Substitutions in a minibinder against glucose-6-phosphate isomerase

The target is glucose-6-phosphate isomerase, the glycolytic enzyme that interconverts glucose 6-phosphate and fructose 6-phosphate. The site comprises an exposed strand and the helices and loops around it, faced by a 69-residue binder. All structures and outcomes here come from a structural model, so they are plausible predictions that no experiment has checked.

Target sequence: MSDELAQTLVVVVSKSGGTKETRNGMLEAEVRFKEEGLQFNKHAVAVTGVGSDLDKYAEKNNWLARFPMDDWIGGRTSVMSAVGLLPMALQGLGIDDFLAGAAAMDEHTRTQDVTQNAAMLLALMWYYAGNGKGDKDMVILPYKDRLALFAKYLQQLVMESLGKEKDLDGKIVHQGIAVYGNKGSTDQHAYVQQLRDGVLNFFVTFIEVDKDRSNRDIEIEDGVTSGDYLHGFLRGTRSALYESGRESITMSIPEANAFNIGALIALYERAVGFYGSLVNINAYDQPGVEAGKKAATRLLELQKQVRSKLARGPGKTAEEIARSIDADPEDVFHALRHLANNDPHIRVSHGEEPADDQFSLADSDS

Starting binder: MTKLLEKTYRVDDGEEVITVRVYENPGGSAILRADLPGQDFDIDFVTRDRDRAVALFDDFDAAEARRRR

Here is the predicted structure of the unmutated complex.
Amino acid sequence: MSDELAQTLVVVVSKSGGTKETRNGMLEAEVRFKEEGLQFNKHAVAVTGVGSDLDKYAEKNNWLARFPMDDWIGGRTSVMSAVGLLPMALQGLGIDDFLAGAAAMDEHTRTQDVTQNAAMLLALMWYYAGNGKGDKDMVILPYKDRLALFAKYLQQLVMESLGKEKDLDGKIVHQGIAVYGNKGSTDQHAYVQQLRDGVLNFFVTFIEVDKDRSNRDIEIEDGVTSGDYLHGFLRGTRSALYESGRESITMSIPEANAFNIGALIALYERAVGFYGSLVNINAYDQPGVEAGKKAATRLLELQKQVRSKLARGPGKTAEEIARSIDADPEDVFHALRHLANNDPHIRVSHGEEPADDQFSLADSDS
Amino acid sequence: MTKLLEKTYRVDDGEEVITVRVYENPGGSAILRADLPGQDFDIDFVTRDRDRAVALFDDFDAAEARRRR
């Protein structure tokens, strides 16, 4: 346990440093390190706006490093932290090399008008694949175990940034690119039949890693390694898609080391920004996420109201309770069902149908 | 496989950054190479629609022209 923390780097990502979620996560990590007799500042890095509260805190407390954040990548940087730089550090990947790779690619792609960068070309590839409307899903197939979580990272990055109802002019556009995928040969069985023969509503992005496992190759059959199989699956799948008229993108990196993974992530973050410009949207806000948070808050308030209406004695149906608080009976039913399954003081008398279930408080017996 | 189009885009210090190519046979593709210190990334877009590959190349080249204005 403590040896793992001693080798752990904590990356705190916050544009302003003022969000409660970021502060709480940071404080929990500080407590954990202190409990193990470690100095948090020797394990912490900030990615934040210059002069922000977090920037000042990290400087004052002598953290390992502070990296400036461009406004256009702030929300995506939070997603990168949530997807798990900590697990990467626990896997023995050098976080310094990871951040150096990200910085190198960011420098390569940072000018707003640069057409001489990989990020703009990648964004144009997406634009063409989806006819400027995102009408093809992005399927991510990384052919390396170390990149197993990359598809999940891209789901959040791309869909939160590009899923927009309105463009910058207020026109309803419903822009975005739906993203799914899994590790290459290990997980592609789950959906390969659809990709080869099913409805053509996608384009595949293969992530090819030129160098096989760095510590050793495992021979699976006579004269064939696991790396040979991965290469064969990638090339075979790509060829089959091409023969069926199905477009694809292949991103080839030399090695899945920390530097290249950092560069790859920064490349995709920049490409999302460029794509947002191509389709005239704000890639840096998440109004749908805020609406979802508001809806969750309303349901939690409803849950409190519903609990307050429960009493000992004869139970009430969800519809009876819904009427008493002027709420949607379906929402009330699901609140009651959740409460009854998780609070032993709430009793359910099951009717013949879910609408007939009656809810009450259990009688006190202690 | 026949090379139809090729252009090399360079940063101000003259280092080669990206060469983009379109090939004909049995479709077009665009191949991107992003050079980073000690790293060598390649990217392609594969399509059987030659006109789409050429249009992608032209749009990337046109973005360079807008940058110079």

Each design makes one substitution in the incumbent, the best design so far, and is compared with it. Residues numbered above 100 belong to the target, and all others mentioned belong to the binder.

1. What does T47R do in the binder's fourth strand? Prediction: it is severely damaging, and the starting design remains the incumbent. Thr47 lies against the target's Glu247 and hydrogen-bonds to it. Arginine might seem a natural partner for glutamate, but the model cannot place this binder reliably. The long side chain may not fit, though there are no dependable new contacts to confirm this.

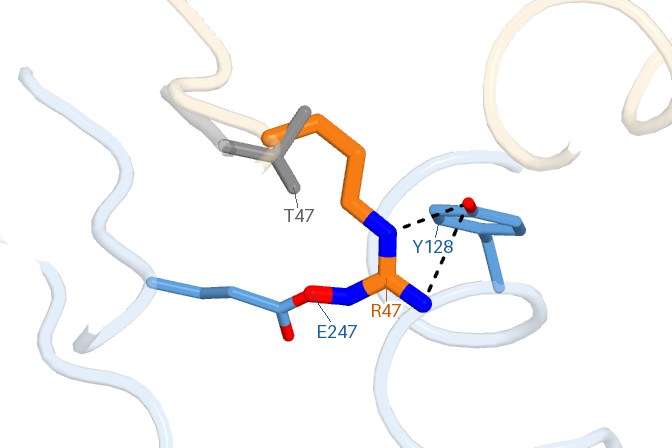
T47R, with the old side chain in gray, the new one in orange, and target residues Tyr128 and Glu247 in blue. The close-ups each come from a single predicted structure, whose polar contacts are dashed; some don't hold up in repeat predictions, and the text doesn't count them.

2. How does D44E, one methylene longer, fare on the same strand? Prediction: the substitution is advantageous, and this design becomes the incumbent. Like aspartate, Glu44 forms a salt bridge with the target's Arg238 and pairs backbone to backbone with Thr250, although a further hydrogen bond to Thr250 disappears. Elsewhere, Val46 gains contact with Arg238, and the backbones of Ser29 and Leu56 bond to Tyr242 and Tyr128, respectively. The extra reach may let the binder settle better while preserving the charge pair.

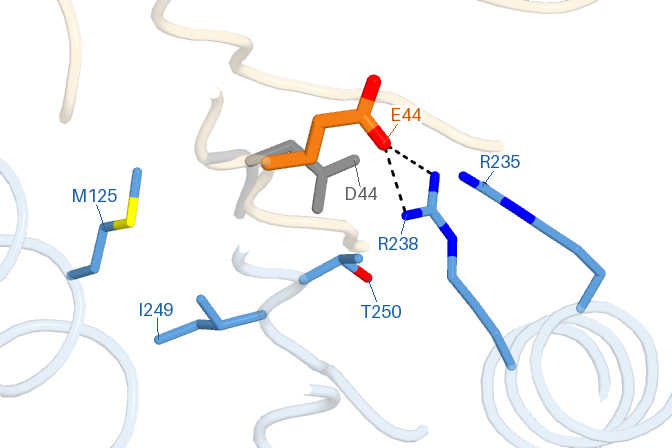
D44E beside target residues Arg235, Arg238 and Thr250.

3. What follows from R67N, in the binder's tail? Prediction: it is tolerated, with no real change, so the incumbent stays. Arg67 makes a salt bridge with the target's Asp113 and rests on Met120, whereas asparagine only grazes Gln116. The bridge apparently contributes little, as is common for charge pairs exposed to water.

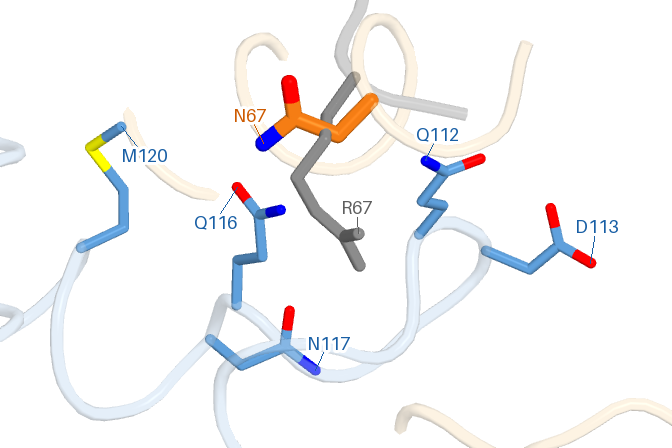
R67N with target residues Asp113, Gln116 and Met120.

4. And A63F, earlier in that tail? Prediction: the ring is tolerated but brings no advantage, and is not kept. Ala63 hardly reaches the target's Met120. Phe63 lies against Met120, Leu124 and Leu278 and bonds through its backbone to Gln116, while the bond from Leu56 to Tyr128 is lost. More hydrophobic contact does not automatically make a better design.

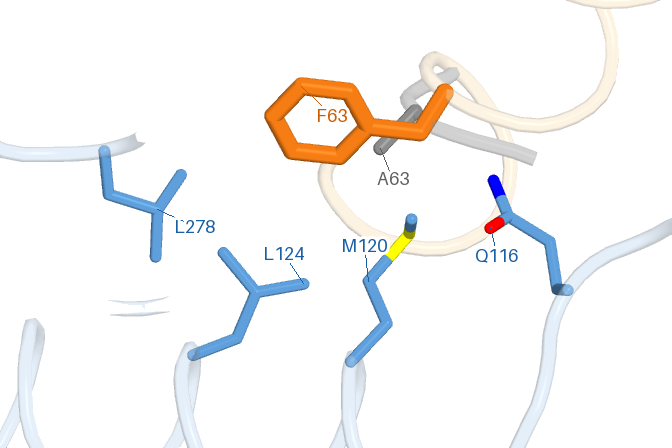
A63F among target residues Gln116, Met120, Leu124 and Leu278.

5. What happens with V20L, in the second strand? Prediction: this is a tolerated, neutral substitution, and the incumbent stands. Leucine reaches the target's Leu121, which valine only brushes. However, the binder's Leu32 loses its own contact with Leu121, and Val46 leaves Tyr242, so the design may simply trade one contact for another.

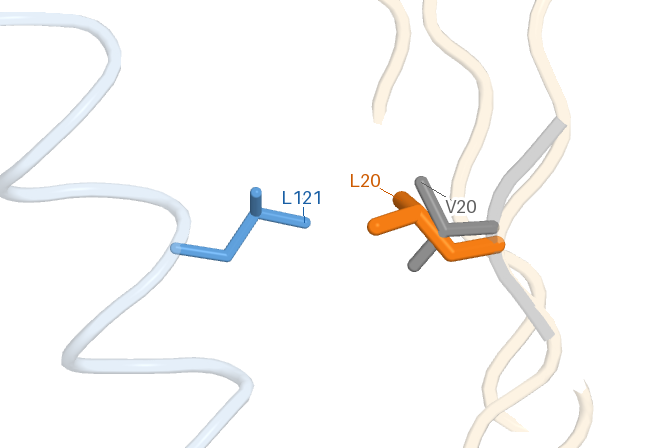
V20L next to target residue Leu121.

6. Staying on that strand, what should we expect of I18Y? Prediction: tyrosine is damaging, so Ile18 is retained. Isoleucine sits against the target's Asn117 and Ala118. Tyrosine keeps the Asn117 contact and adds a hydrogen bond there, but gives up Ala118. A bulky ring with a polar tip probably suits this spot less well than an aliphatic side chain. The bond from Leu56 to Tyr128 also goes, but tolerated designs lose it too.

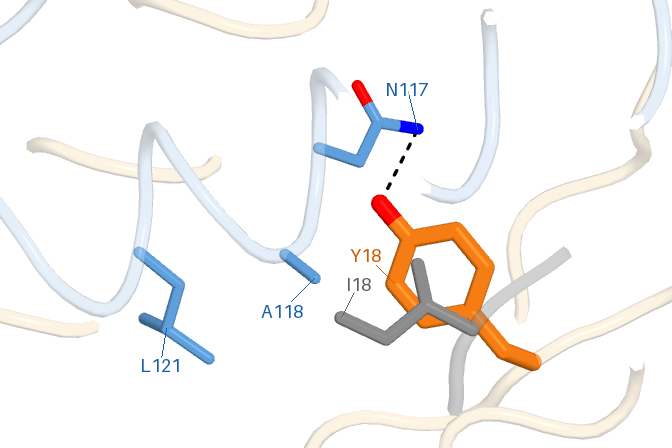
I18Y with target residues Asn117, Ala118 and Leu121.

7. What does Q39F do in the loop before the fourth strand? Prediction: it is advantageous, giving a new incumbent that carries both Glu44 and Phe39. Where Gln39 rests only on the target's Met105, phenylalanine contacts Ala104, Met105, His108, Phe259 and Ala263. Covering this largely nonpolar patch between helices with a ring is the likely source of the gain. The binder's Phe60 and Asp61 also pick up contacts with Gln116, while Leu56 loses some of its own.

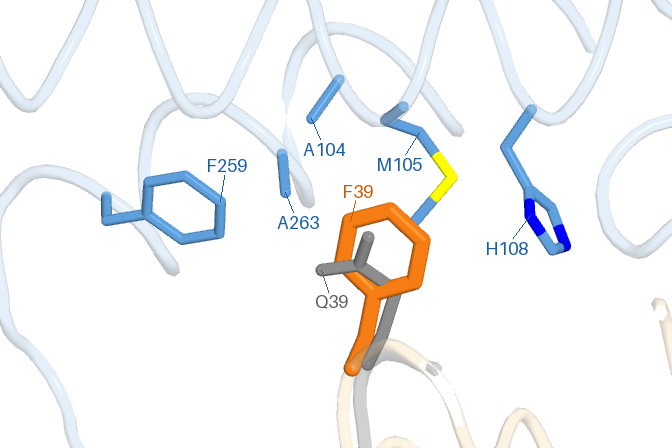
Q39F among target residues Ala104, Met105, His108, Phe259 and Ala263.

8. Back in the tail, how does R67A compare? Prediction: alanine is tolerated, leaving the design level with the incumbent, which stays. Arg67 now only skims the target's Thr111 and Thr115, and Ala67 makes a backbone hydrogen bond to Ser277. Together with R67N, this suggests that the arginine is dispensable.

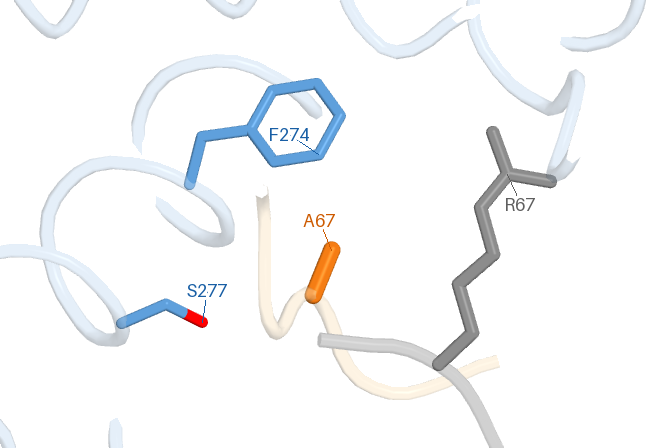
R67A, with the old binder laid onto the new pose, near target residues Phe274 and Ser277.

9. Suppose S29E puts a charge on the third strand: what then? Prediction: the charge is tolerated without benefit and is not carried forward. Glutamate preserves serine's packing and backbone hydrogen bond with the target's Tyr242, and adds a salt bridge to Arg238. That arginine already pairs with Glu44, so a second acid may only just repay the cost of shedding water.

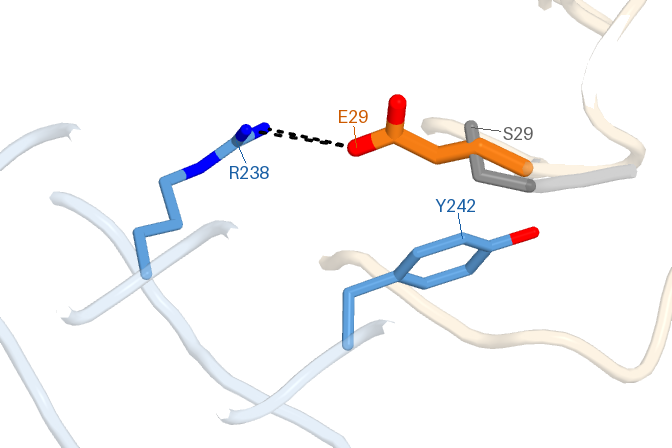
S29E beside target residues Arg238 and Tyr242.

10. What comes of D40G, at the start of the fourth strand? Prediction: little changes, so glycine is tolerated but not adopted. Asp40 leans on the target's Pro254, while glycine makes only glancing contact with Pro254 and Ser252. This side chain seems to bear little of the load.

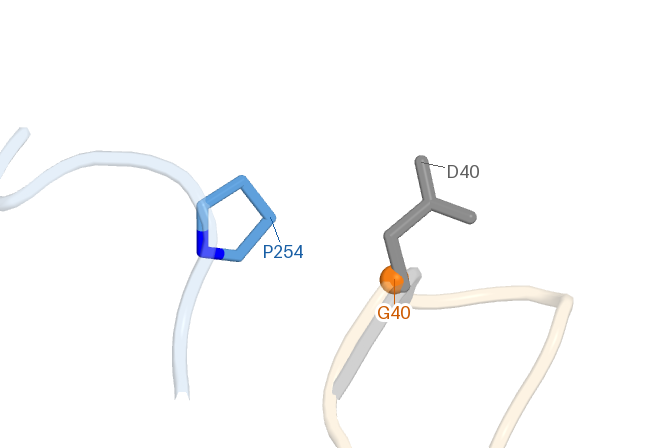
D40G next to target residue Pro254.

11. Two residues along, what is the effect of D42Y? Prediction: it is tolerated, matching the incumbent without replacing it. Asp42 has both backbone pairing and a further hydrogen bond with the target's Ser252. Tyrosine keeps the pairing, lies against Ser252, and hydrogen-bonds to Glu208 and Arg235. These new bonds may do little more than replace bonds to water.

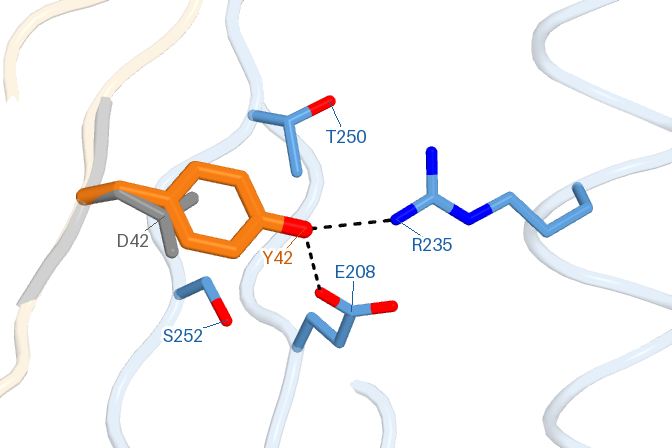
D42Y with target residues Glu208, Arg235, Thr250 and Ser252.

12. How does the second strand respond to I18L? Prediction: the isomer is tolerated, with no net effect, and Ile18 stays. In this incumbent isoleucine contacts the target's Ala118, and leucine contacts both Ala118 and Asn117. Unlike tyrosine, both aliphatic residues hold on to Ala118, which supports the idea that their shape suits this surface.

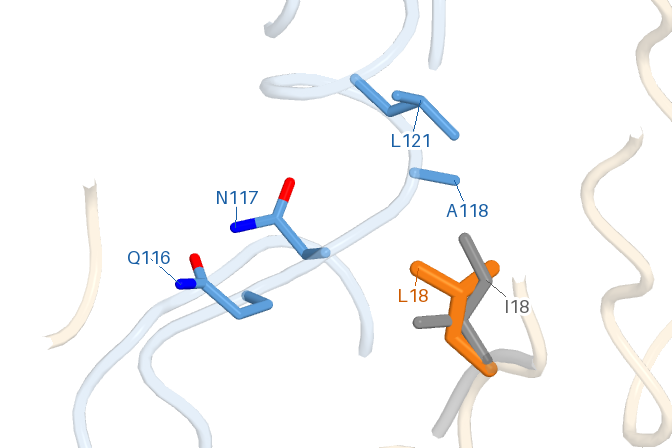
I18L among target residues Gln116, Asn117, Ala118 and Leu121.

13. What about G28I, which adds a side chain to the third strand? Prediction: the addition is tolerated but neutral, and is set aside. Isoleucine rests on the target's Tyr242, which glycine scarcely meets. The binder's Ser29, Val46 and Arg48 already lie against that residue, perhaps leaving little to gain.

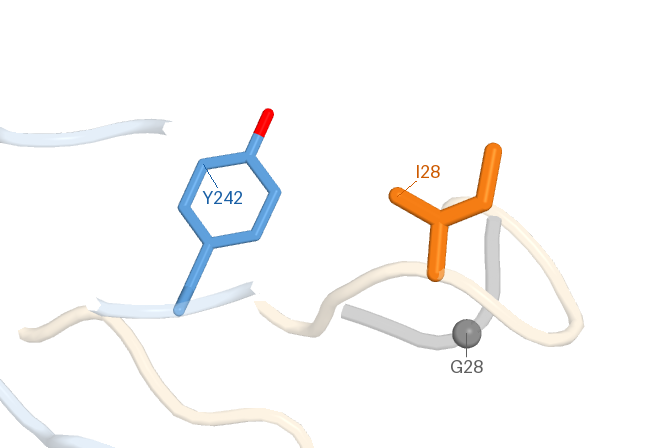
G28I beside target residue Tyr242.

14. Where does D42A, in the fourth strand, leave the design? Prediction: about where it stands, with alanine tolerated and the incumbent unchanged. The side-chain hydrogen bond to the target's Ser252 goes, but the backbone pairing survives. Since aspartate, tyrosine and alanine fare alike, the backbone is probably what counts here.

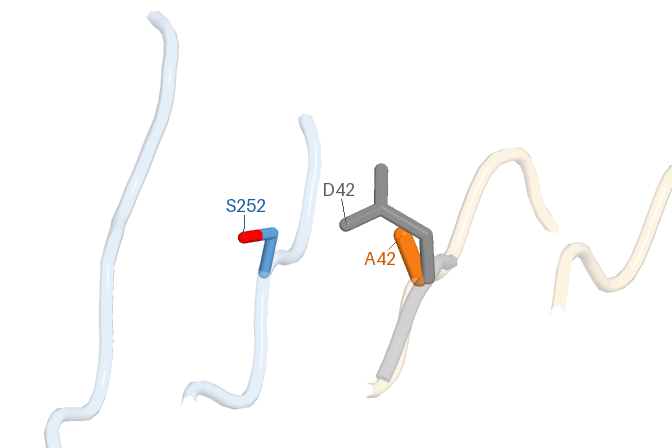
D42A next to target residue Ser252.

15. What does I43M do next door? Prediction: methionine is tolerated, an even exchange that is not kept. Ile43 contacts the target's Met125 and Met251, and methionine extends this to Ala118, Leu121 and Leu122. The contacts alone do not explain the tie, though ordering a more flexible side chain may offset the wider reach.

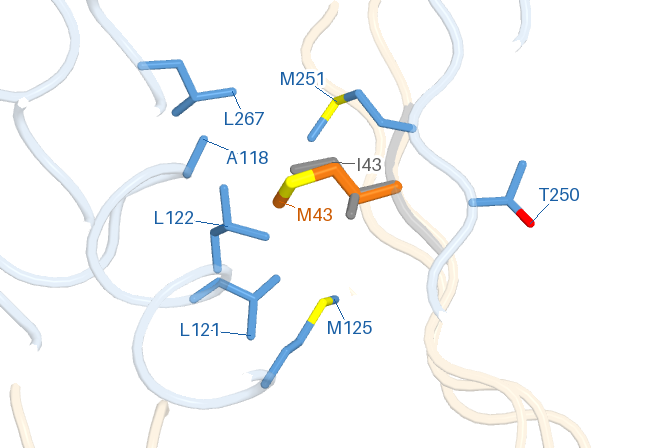
I43M among target residues Ala118, Leu121, Leu122, Met125 and Met251.

16. How does L36P play out in the third strand? Prediction: the substitution is damaging, and the incumbent keeps Leu36. Leucine sits against the target's Ala118, whereas proline merely brushes His108, and Asp42 loses a hydrogen bond to Ser252. Proline lacks an amide hydrogen and restricts the backbone, so it may distort the strand as well as remove a nonpolar contact.

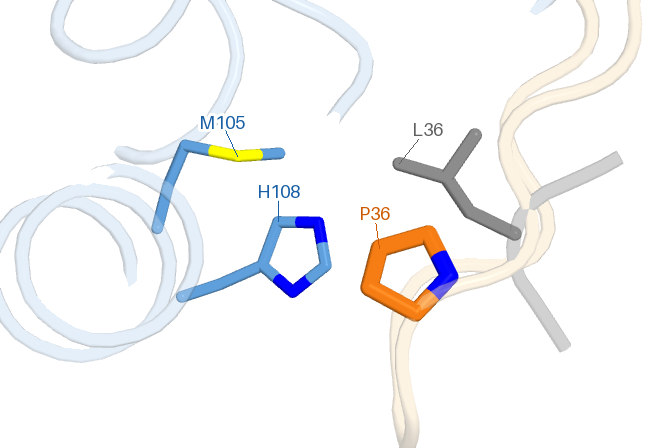
L36P, with the old binder laid onto the new pose, near target residues Met105 and His108.

17. What results from Y9W, in the first strand? Prediction: the larger ring is tolerated, makes no appreciable difference, and is not adopted. Either aromatic residue lies against the target's Gln116, so tryptophan finds no new partner for its extra surface.

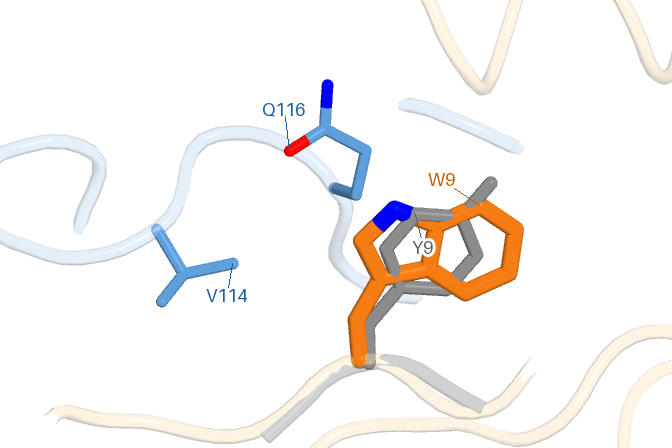
Y9W with target residues Val114 and Gln116.

The best design overall carries D44E and Q39F, and together they are predicted to be strongly advantageous relative to the start.

Final binder: MTKLLEKTYRVDDGEEVITVRVYENPGGSAILRADLPGFDFDIEFVTRDRDRAVALFDDFDAAEARRRR

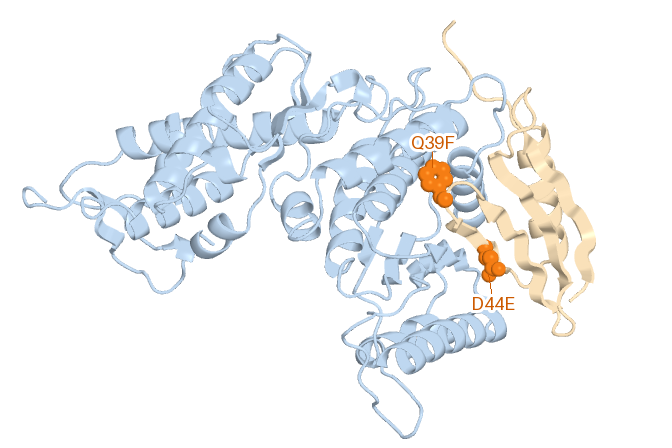
The final complex, with the target in pale blue, the binder in pale orange, and the side chains from D44E and Q39F as orange spheres.

What, then, does this target want from a binder? The predictions favor a strand whose backbone at positions 42, 44 and 46 pairs with the target's Ser252, Thr250 and Ser248. Along it, nonpolar Phe41, Ile43 and Phe45 cover the target's Met105, Met251 and Met125, while Leu56 and Phe60 from the binder's helix extend the cover to Tyr128 and Leu121. The preferred side chains are phenylalanine at 39 for the patch around Phe259, glutamate at 44 for Arg238, threonine at 47 against Glu247, and aliphatic residues at 18 and 36 against Ala118.

The predictions disfavor tyrosine at 18, proline at 36 and, above all, arginine at 47. Positions 40, 42 and 67 accept smaller side chains, and extra contacts at 28, 29, 43 or 63 are not by themselves expected to strengthen binding.